Fitting an antibody to an outer membrane efflux protein

A tryptophan stands out on the helical surface of this target, an outer membrane efflux protein from Pseudomonadota. Leucines and arginines lie near it, with an acidic stretch farther along. The structures here are modelled, and every verdict on binding is computed from a predicted interface rather than measured.

The target sequence, possibly a single domain: MPDAELQVAQNVWINYQGLKVSAENLRISLEIVESAQEAFDASESRYQKGVAAILEVITTQTALANAQQQRIQALAGWQNARIQLAASVGSLDLSTLH

The starting antibody Fv: VH: EVQLQQSGVELVRAGSSVKMSCKASGYVFTRFIMNWVKQRPGQGLEWIGYNYPYRDEIAYNEKFKGKTTLTVDKSSSTAYMQLRSLTSEDSAVYFCARQTPLPRELIFLYWGQGTTLTVSS VL: DIQMTQIPSSLSASLGDRVSISCRASQDIGFYLNWYQQKPDGTIKLLIYFAEVSASGVPSRFSGSGSGTDYSLTISNLEQEDIATYFCQQAYTSSPTFGGGTKLEIK

In silico complex, binder last:
């Protein structure tokens, strides 16, 4: 039926948009890790010099760990989006819309 | 602002050694991997190796193990590359490049301006 | 070592054109491919990583694609500042390797 072929084509388009979003998230996660690393390094230096409290170091260390986890999740999400798009393209190839 | 400032042009005789530098600023030098890359005219880029000061870890491309020595001075935030037994094949531009903070990604995010080495007979 | 082959080695195009640069790996590299731009003054910057993810500050007219052994960099709406040499680099193994480069000139 033409409706089934249109639904497969729509699914390919949706997965393509999802891939674009996941790539952007992956790009942003790198910036977040870079920024969090810088903040932790600065707070550790200030603590060693006696001008920052240990709470600042712990706070920035937690933020860095969270940023690293977000990066890991963003990479996994992007890899899943590529798999989903490839699967939907395979379904479109089996339809008459090709 | 991350900057990698490399030492100036080197003109040296064949058979001698040279040591070039890459001074880092704008980040904590020891927390990131520093890579070195060779570019000969008309040829692409060739990875030489890295130094990871945080772990005191050094790795070399097999092709460069007998040719190069990678060192760092943590107190001056400077990476060094020494080339020995120079030949005309060593005439090239040499770059330092800092990786992203995730060591396994092998993404060279910041680059020095390059050091041109010319080896004369 | 994984061999990276870039095609073409040089390319001449007009302002506003769309061009594509090919990079082929000697084995499957699983999207672990980066693109770099080297300006005429010799300076190098990262454009694309993981085959298709744009680095911060890179214009949207630069896009990457590909999978397996075959990858490409596309530059749409060419501008004068895009005169450069472009390199691909595999990040699949612990010993990264680069393509031979593609020199882009504007006619």
């Amino acid at each position: 039926m033409p409706d089934a072929e249109l639904q497969v084509a729509q699914n390919v388009w949706i997965n393509y948009q999802g891939l674009k979003v996941s790539a952007e998230n992956l790009r942003i996660s790198l910036e977040i890790v870079e920024s969090a690393q810088e903040a932790f390094d600065a707070s550790e230096s200030r603590y060693q010099k006696g001008v920052a409290a240990i709470l600042e170091v712990i706070t920035t260390q937690t933020a860095l760990a969270n940023a690293q986890q977000q990066r890991i999740q963003a990479l996994a999400g992007w890899q899943n989006a590529r798999i989903q798009l490839a699967a939907s393209v395979g379904s479109l190839d089996l339809s008459t819309l090709h | 602002e991350v900057q990698l400032q490399q030492s100036g042009v080197e003109l040296v005789r064949a058979g001698s050694s040279v040591k070039m530098s890459c001074k880092a600023s704008g980040y904590v030098f020891t927390r990131f991997i520093m890579n070195w890359v060779k570019q000969r005219p008309g040829q692409g880029l060739e990875w030489i190796g890295y130094n990871y000061p945080y772990r005191d870890e050094i790795a070399y491309n097999e092709k460069f193990k007998g040719k190069t020595t990678l060192t760092v001075d943590k107190s001056s935030s400077t990476a060094y590359m020494q080339l020995r037994s120079l030949t005309s094949e060593d005439s090239a531009v040499y770059f330092c490049a800092r990786q992203t903070p995730l060591p396994r990604e092998l993404i060279f995010l910041y680059w020095g301006q390059g050091t041109t080495l010319t080896v004369s007979s | 070592d994984i061999q990276m082959t870039q095609i073409p080695s040089s390319l001449s195009a007009s302002l506003g054109d769309r061009v594509s640069i090919s990079c082929r790996a000697s084995q499957d590299i699983g999207f672990y491919l980066n693109w770099y731009q080297q300006k005429p003054d010799g300076t190098i910057k990262l454009l694309i990583y993981f085959a298709e993810v744009s680095a911060s500050g890179v214009p949207s007219r630069f896009s990457g694609s590909g999978s397996g052994t075959d990858y490409s960099l596309t530059i749409s709406n060419l501008e004068q500042e895009d005169i450069a040499t472009y390199f691909c680099q595999q990040a699949y193994t612990s010993s990264p390797t680069f393509g031979g480069g593609t020199k882009l000139e504007i006619k």

Numbering runs sequentially along each chain. Antibody residues are marked VH or VL, and all others belong to the target.

At the start, VL F31, F50 and E52 surround target W78, while VL Y49 and VH T100 rest against L30. Salt bridges join VL E52 to R82, VH E105 to R71, VH R98 to E34, and VH R31 to D41 and E44. Each new design is made from, and compared with, the best so far, called the working design.

Is predicted binding tighter or looser after P to K at position 101 and E to D at position 105, both in VH? Far looser. VH P101 lies against V33 and E34, and VH E105 pairs with R71, but the mutant cannot be placed reliably on the target. Losing proline's rigidity or shortening the acid's reach could be responsible. Neither mutation is kept.

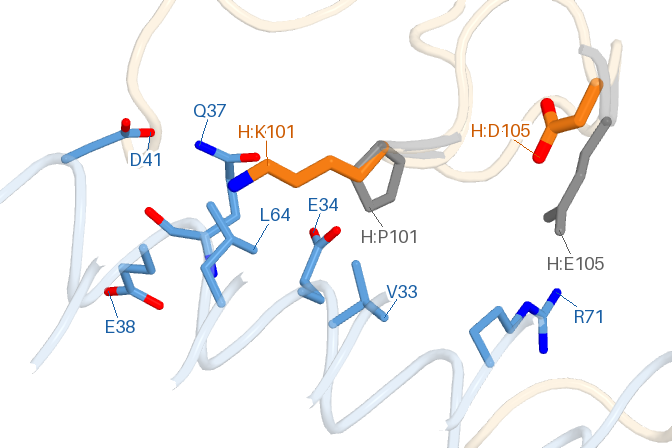
VH P101K and E105D are laid onto the earlier pose near target V33, E34 and R71, with old side chains gray, new ones orange and target residues blue. Each close-up shows one of several predicted models, with close polar atoms joined by dashes; the description keeps to bonds found in a majority of the models.

Do R to K at VH position 31 and Y to F at VL position 49 compromise binding? No, they are predicted to strengthen it. The lysine preserves the salt bridges to D41 and E44, the phenylalanine stays against L30, and VL V53 now reaches W78. This comparison alone cannot divide the credit. Both mutations enter the working design.

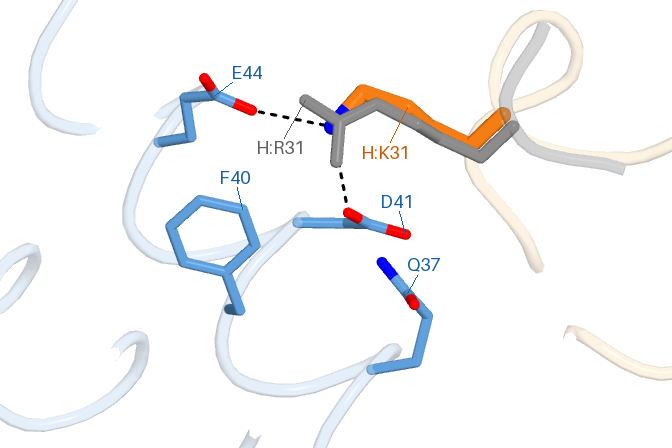
VH R31K is shown with target Q37, F40, D41 and E44.

Which way does binding move with F to L at VH position 29 and A to V at VL position 51? Upward: predicted binding improves. Neither original residue has a steady target contact, and of the replacements only the valine grazes R82. Elsewhere, VH L102 trades V33 for Q68, and VL V53 trades W78 for L26, suggesting an indirect effect on how the loops sit. Both mutations are kept.

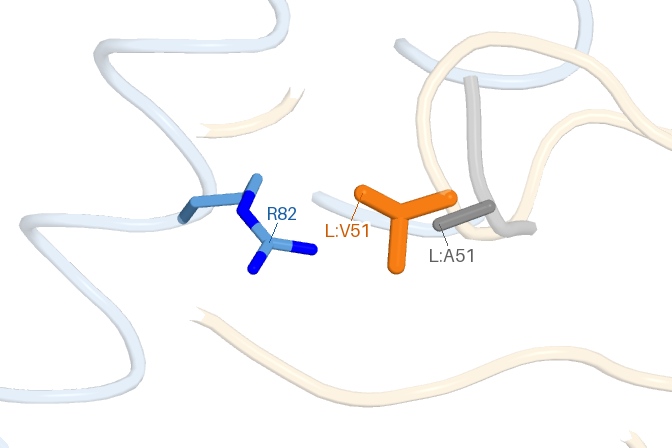
VL A51V is shown beside target R82.

Should we expect a tighter or looser hold after F to L at VH position 32 and V to A at VL position 53? A much looser one. The leucine still meets Q37, but the alanine retains only L26, giving up valine's contacts with A23 and R27. Both side chains shrink, so either may fill its space less well. The working design stands.

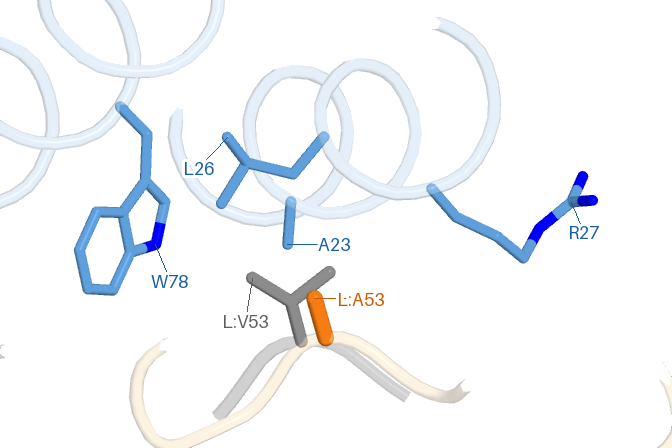
VL V53A appears with target A23, L26, R27 and W78.

Does binding suffer with K to G at position 31 and L to Y at position 109 in VH? Yes, it is predicted to weaken. Glycine merely brushes Q37 and D41, where lysine forms salt bridges to D41 and E44. VH position 109 also switches its contact from E34 to L30. The lost charge pairing is a plausible cause, though it is not tested alone. Both mutations are dropped.

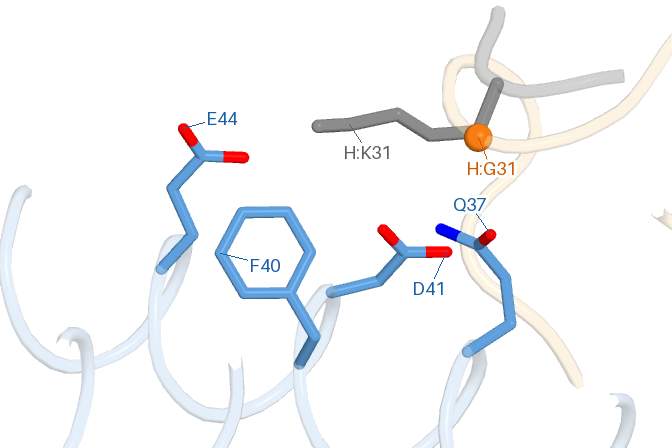
VH K31G appears with target Q37, F40, D41 and E44.

In which direction do T to M at VH position 100 and E to K at VL position 52 take binding? Sharply downward, by prediction. The antibody adopts a different pose, and VH position 100 loses L30. VL E52 hydrogen-bonds to W78 and pairs with R82, whereas the lysine pairs with E34 and E38. The reversed charge may favor the acidic stretch over R82, although the longer methionine could also disturb the fit. Neither is retained.

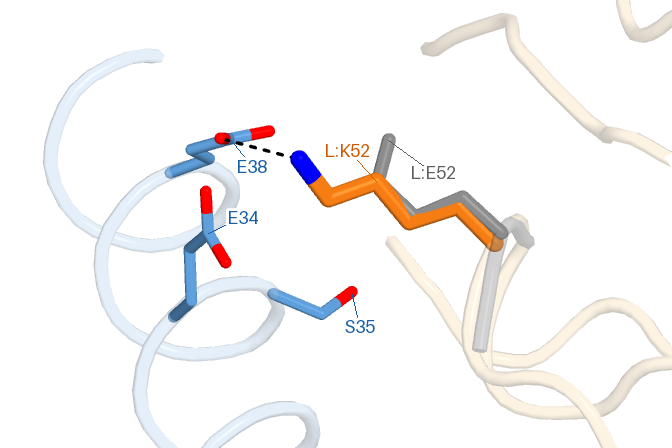
VL E52K is shown with target E34, S35 and E38, with the old binder laid onto the new pose.

Is the modelled grip tighter or looser after V to I at VL position 53? Neither, really. Isoleucine keeps valine's contacts with A23, L26 and R27 and adds W78, while VL F31 picks up L75. The extra nonpolar contact brings no clear benefit here, so the working design keeps valine.

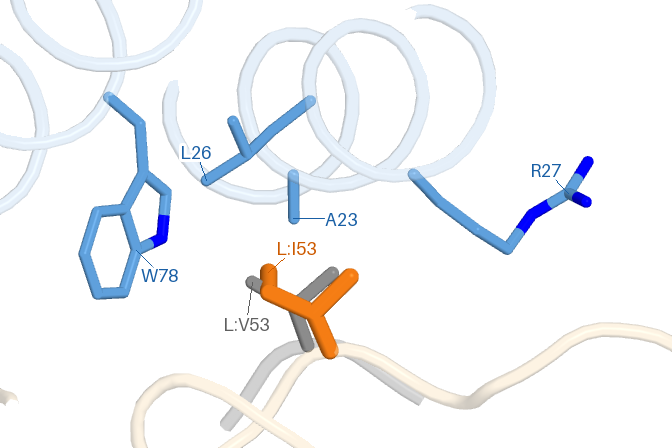
VL V53I is drawn among target A23, L26, R27 and W78.

Is binding compromised by R to Y at VH position 98 and F to K at VL position 50? Yes, the predicted loss is severe, and no dependable pose emerges. Tyrosine cannot reproduce the arginine's salt bridge to E34, and lysine puts a charge where phenylalanine nestles among L26, L75 and W78. Either mismatch could explain the result, and both mutations are discarded.

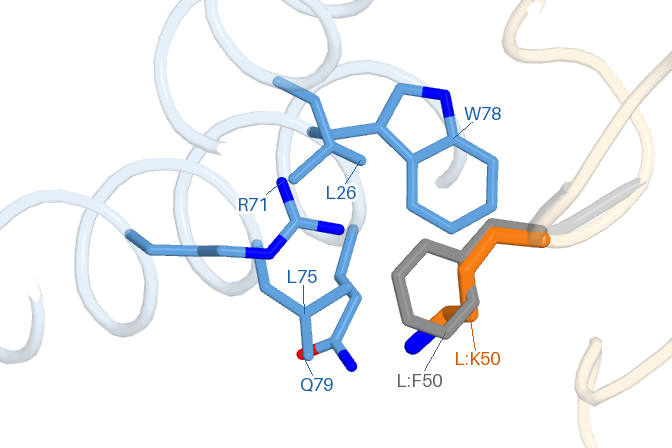
VL F50K is laid onto the earlier pose near target L26, L75 and W78.

Where does binding go with T to N at VH position 100 and S to R at VL position 56? Downward: it is computed to deteriorate. Asparagine still touches L30, though its polar amide may suit a leucine less well than threonine's methyl group does. Arginine lies against E31 but loses serine's hydrogen bond and forms no salt bridge, so nearby opposite charges do not guarantee a pairing. The working design is unchanged.

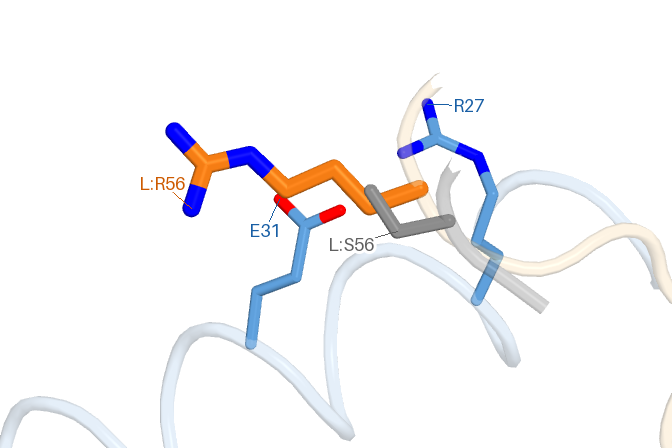
VL S56R is shown near target R27 and E31.

Does binding tighten or loosen after R to K at VH position 98 and A to Y at VL position 55? It loosens greatly in the prediction. Lysine maintains the salt bridge to E34, and tyrosine reaches L30 from a position with no steady contact before. However, VL G66 loses its backbone hydrogen bond to R82. The bulky ring may nudge the interface, or lysine may imitate arginine imperfectly, but the contacts do not settle it. Neither mutation stays.

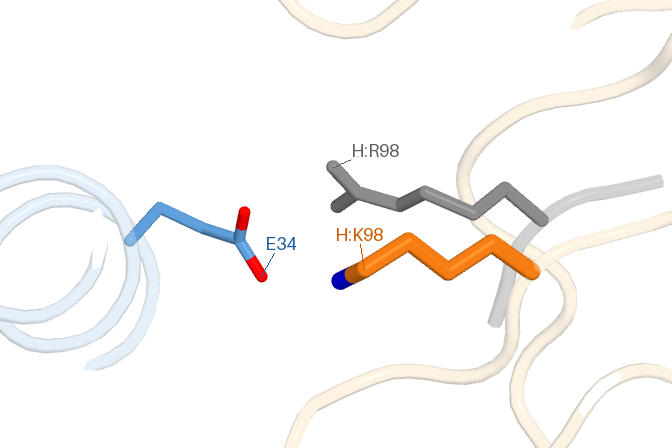
VH R98K is drawn with target E34.

Does reverting F to Y at VL position 49 harm binding? No, predicted binding is intact. Either ring rests on L30, so the hydroxyl seems to matter little. This hints that VH K31 accounts for the gain when it arrives together with VL F49. The working design keeps phenylalanine.

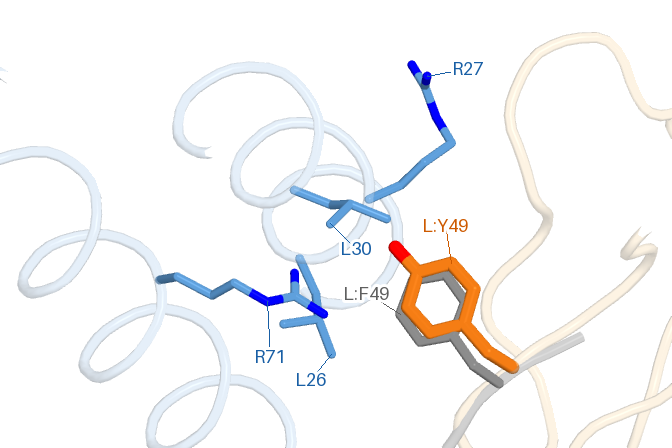
VL F49Y appears with target L26, R27, L30 and R71.

Which way does L to I at VH position 106 shift binding? Upward, according to the prediction. Neither side chain touches the target steadily, but nearby VH P101 regains Q37 and VH L102 returns from Q68 to V33. VL V53 also recovers W78, while VL G66 loses its bond to R82. Isoleucine branches closer to the backbone and may shape the loop more favorably. It joins the working design.

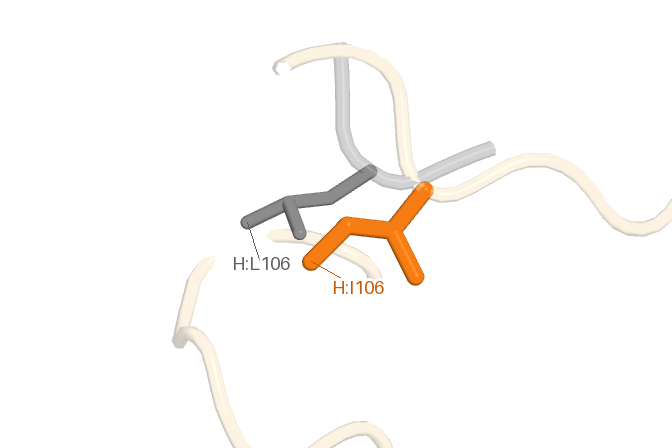
VH L106I is shown with no target residue close enough to draw.

Is binding tighter or looser when F to Y at position 49 and V to I at position 53 are combined in VL? Tighter, as modelled. Tyrosine stays on L30, and isoleucine adds L26 to valine's contacts with A23, R27 and W78. Meanwhile, VL F50 leaves L26 and VL S56 loses its hydrogen bond to E31. Each mutation alone makes little difference on the earlier working design, so the gain may depend on their pairing or on VH I106. Both are carried forward.

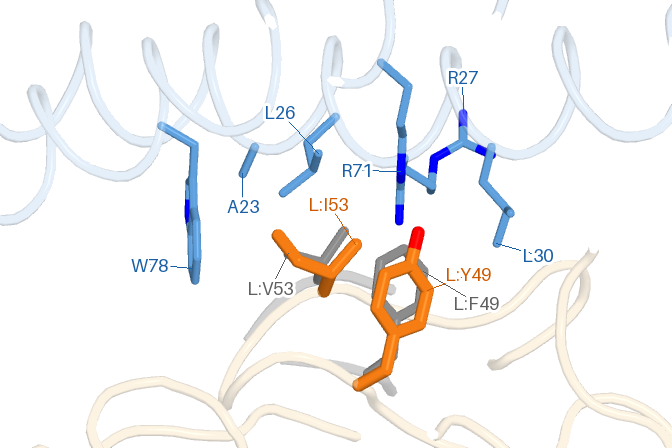
VL V53I and F49Y are shown with target A23, L26, R27, L30 and W78.

Does Y to G at VL position 49 undermine binding? No, it is expected to stay about the same. The tyrosine's contact with L30 disappears, but VH P101 now touches L30 in place of Q37, which may compensate. With nothing clearly gained, the working design retains tyrosine.

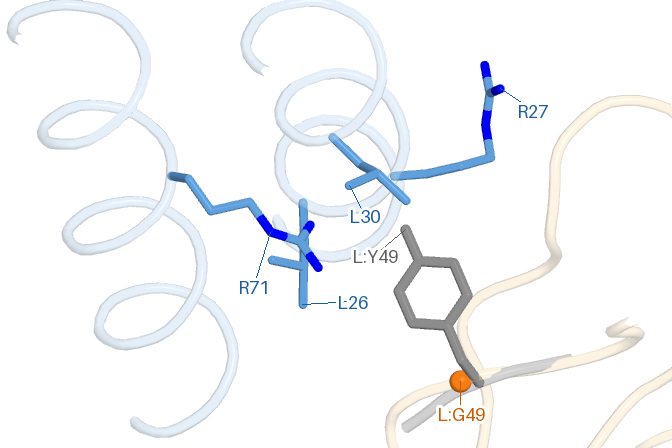
VL Y49G is drawn near target L26, R27, L30 and R71.

What direction does binding take with F to D at VH position 32 and F to Y at VL position 50? Steeply downward, as computed. Aspartate replaces a ring lying against Q37 and brings a negative charge close to D41. The pose shifts, and VH K31 loses its salt bridges to D41 and E44. The tyrosine still meets L75 and W78, so repulsion seems the likelier cause, though the added hydroxyl may contribute. Both mutations are rejected.

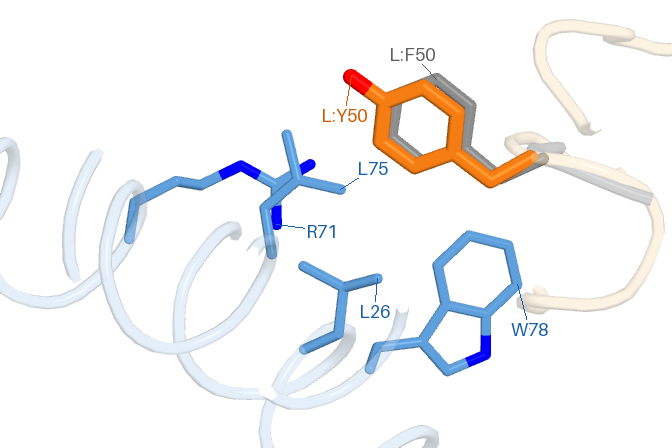
VL F50Y appears among target L26, R71, L75 and W78.

Is the hold tighter or looser after E to W at position 105 and Y to R at position 110 in VH? Far looser, by prediction, with no trustworthy placement on the target. Tryptophan removes the acid that pairs with R71 and adds considerable bulk. VH Y110 only skims E34, but replacing it could unsettle the loop, so the blame cannot be assigned. Neither mutation is kept.

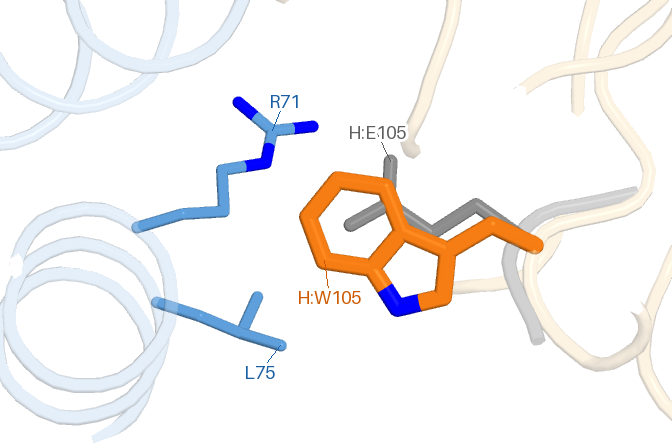
VH E105W is laid onto the earlier pose beside target R71 and L75.

The best design overall carries L29, K31 and I106 in VH, and V51 and I53 in VL, with VL position 49 back at its original tyrosine. Its interface is modelled with confidence, and its predicted binding is far better than at the start.

Its sequences: VH: EVQLQQSGVELVRAGSSVKMSCKASGYVLTKFIMNWVKQRPGQGLEWIGYNYPYRDEIAYNEKFKGKTTLTVDKSSSTAYMQLRSLTSEDSAVYFCARQTPLPREIIFLYWGQGTTLTVSS VL: DIQMTQIPSSLSASLGDRVSISCRASQDIGFYLNWYQQKPDGTIKLLIYFVEISASGVPSRFSGSGSGTDYSLTISNLEQEDIATYFCQQAYTSSPTFGGGTKLEIK

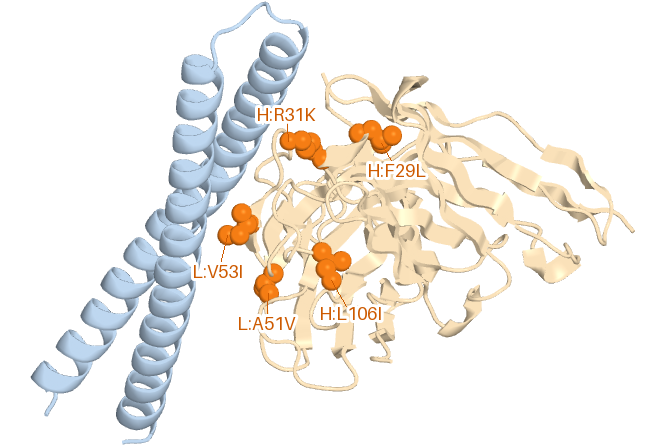
The whole final complex shows the target in pale blue and the antibody in pale orange, with side chains that differ from the start as orange spheres.

For this target, the predictions favor nonpolar cover around W78, with matching charges along the rest of the site. Aromatic VL F31 and F50 lie against L75 and W78, while branched VL I53 spans A23, L26, R27 and W78. VH T100, P101, L102 and F32 cover the strip through L30, V33 and Q37. The acidic stretch suits positive side chains, with VH K31 facing D41 and E44, and VH R98 facing E34. The target's R71 and R82 suit glutamates at VH 105 and VL 52. VL position 49 tolerates either ring or even glycine, whereas VH position 106 favors isoleucine over leucine without steadily touching the target.

The cautions are inferences, because every predicted loss comes from paired mutations. They argue against removing or reversing the matched charges, placing an acid near D41, putting a charge against L75 and W78, or shrinking VH F32 and the branched side chain at VL 53 together.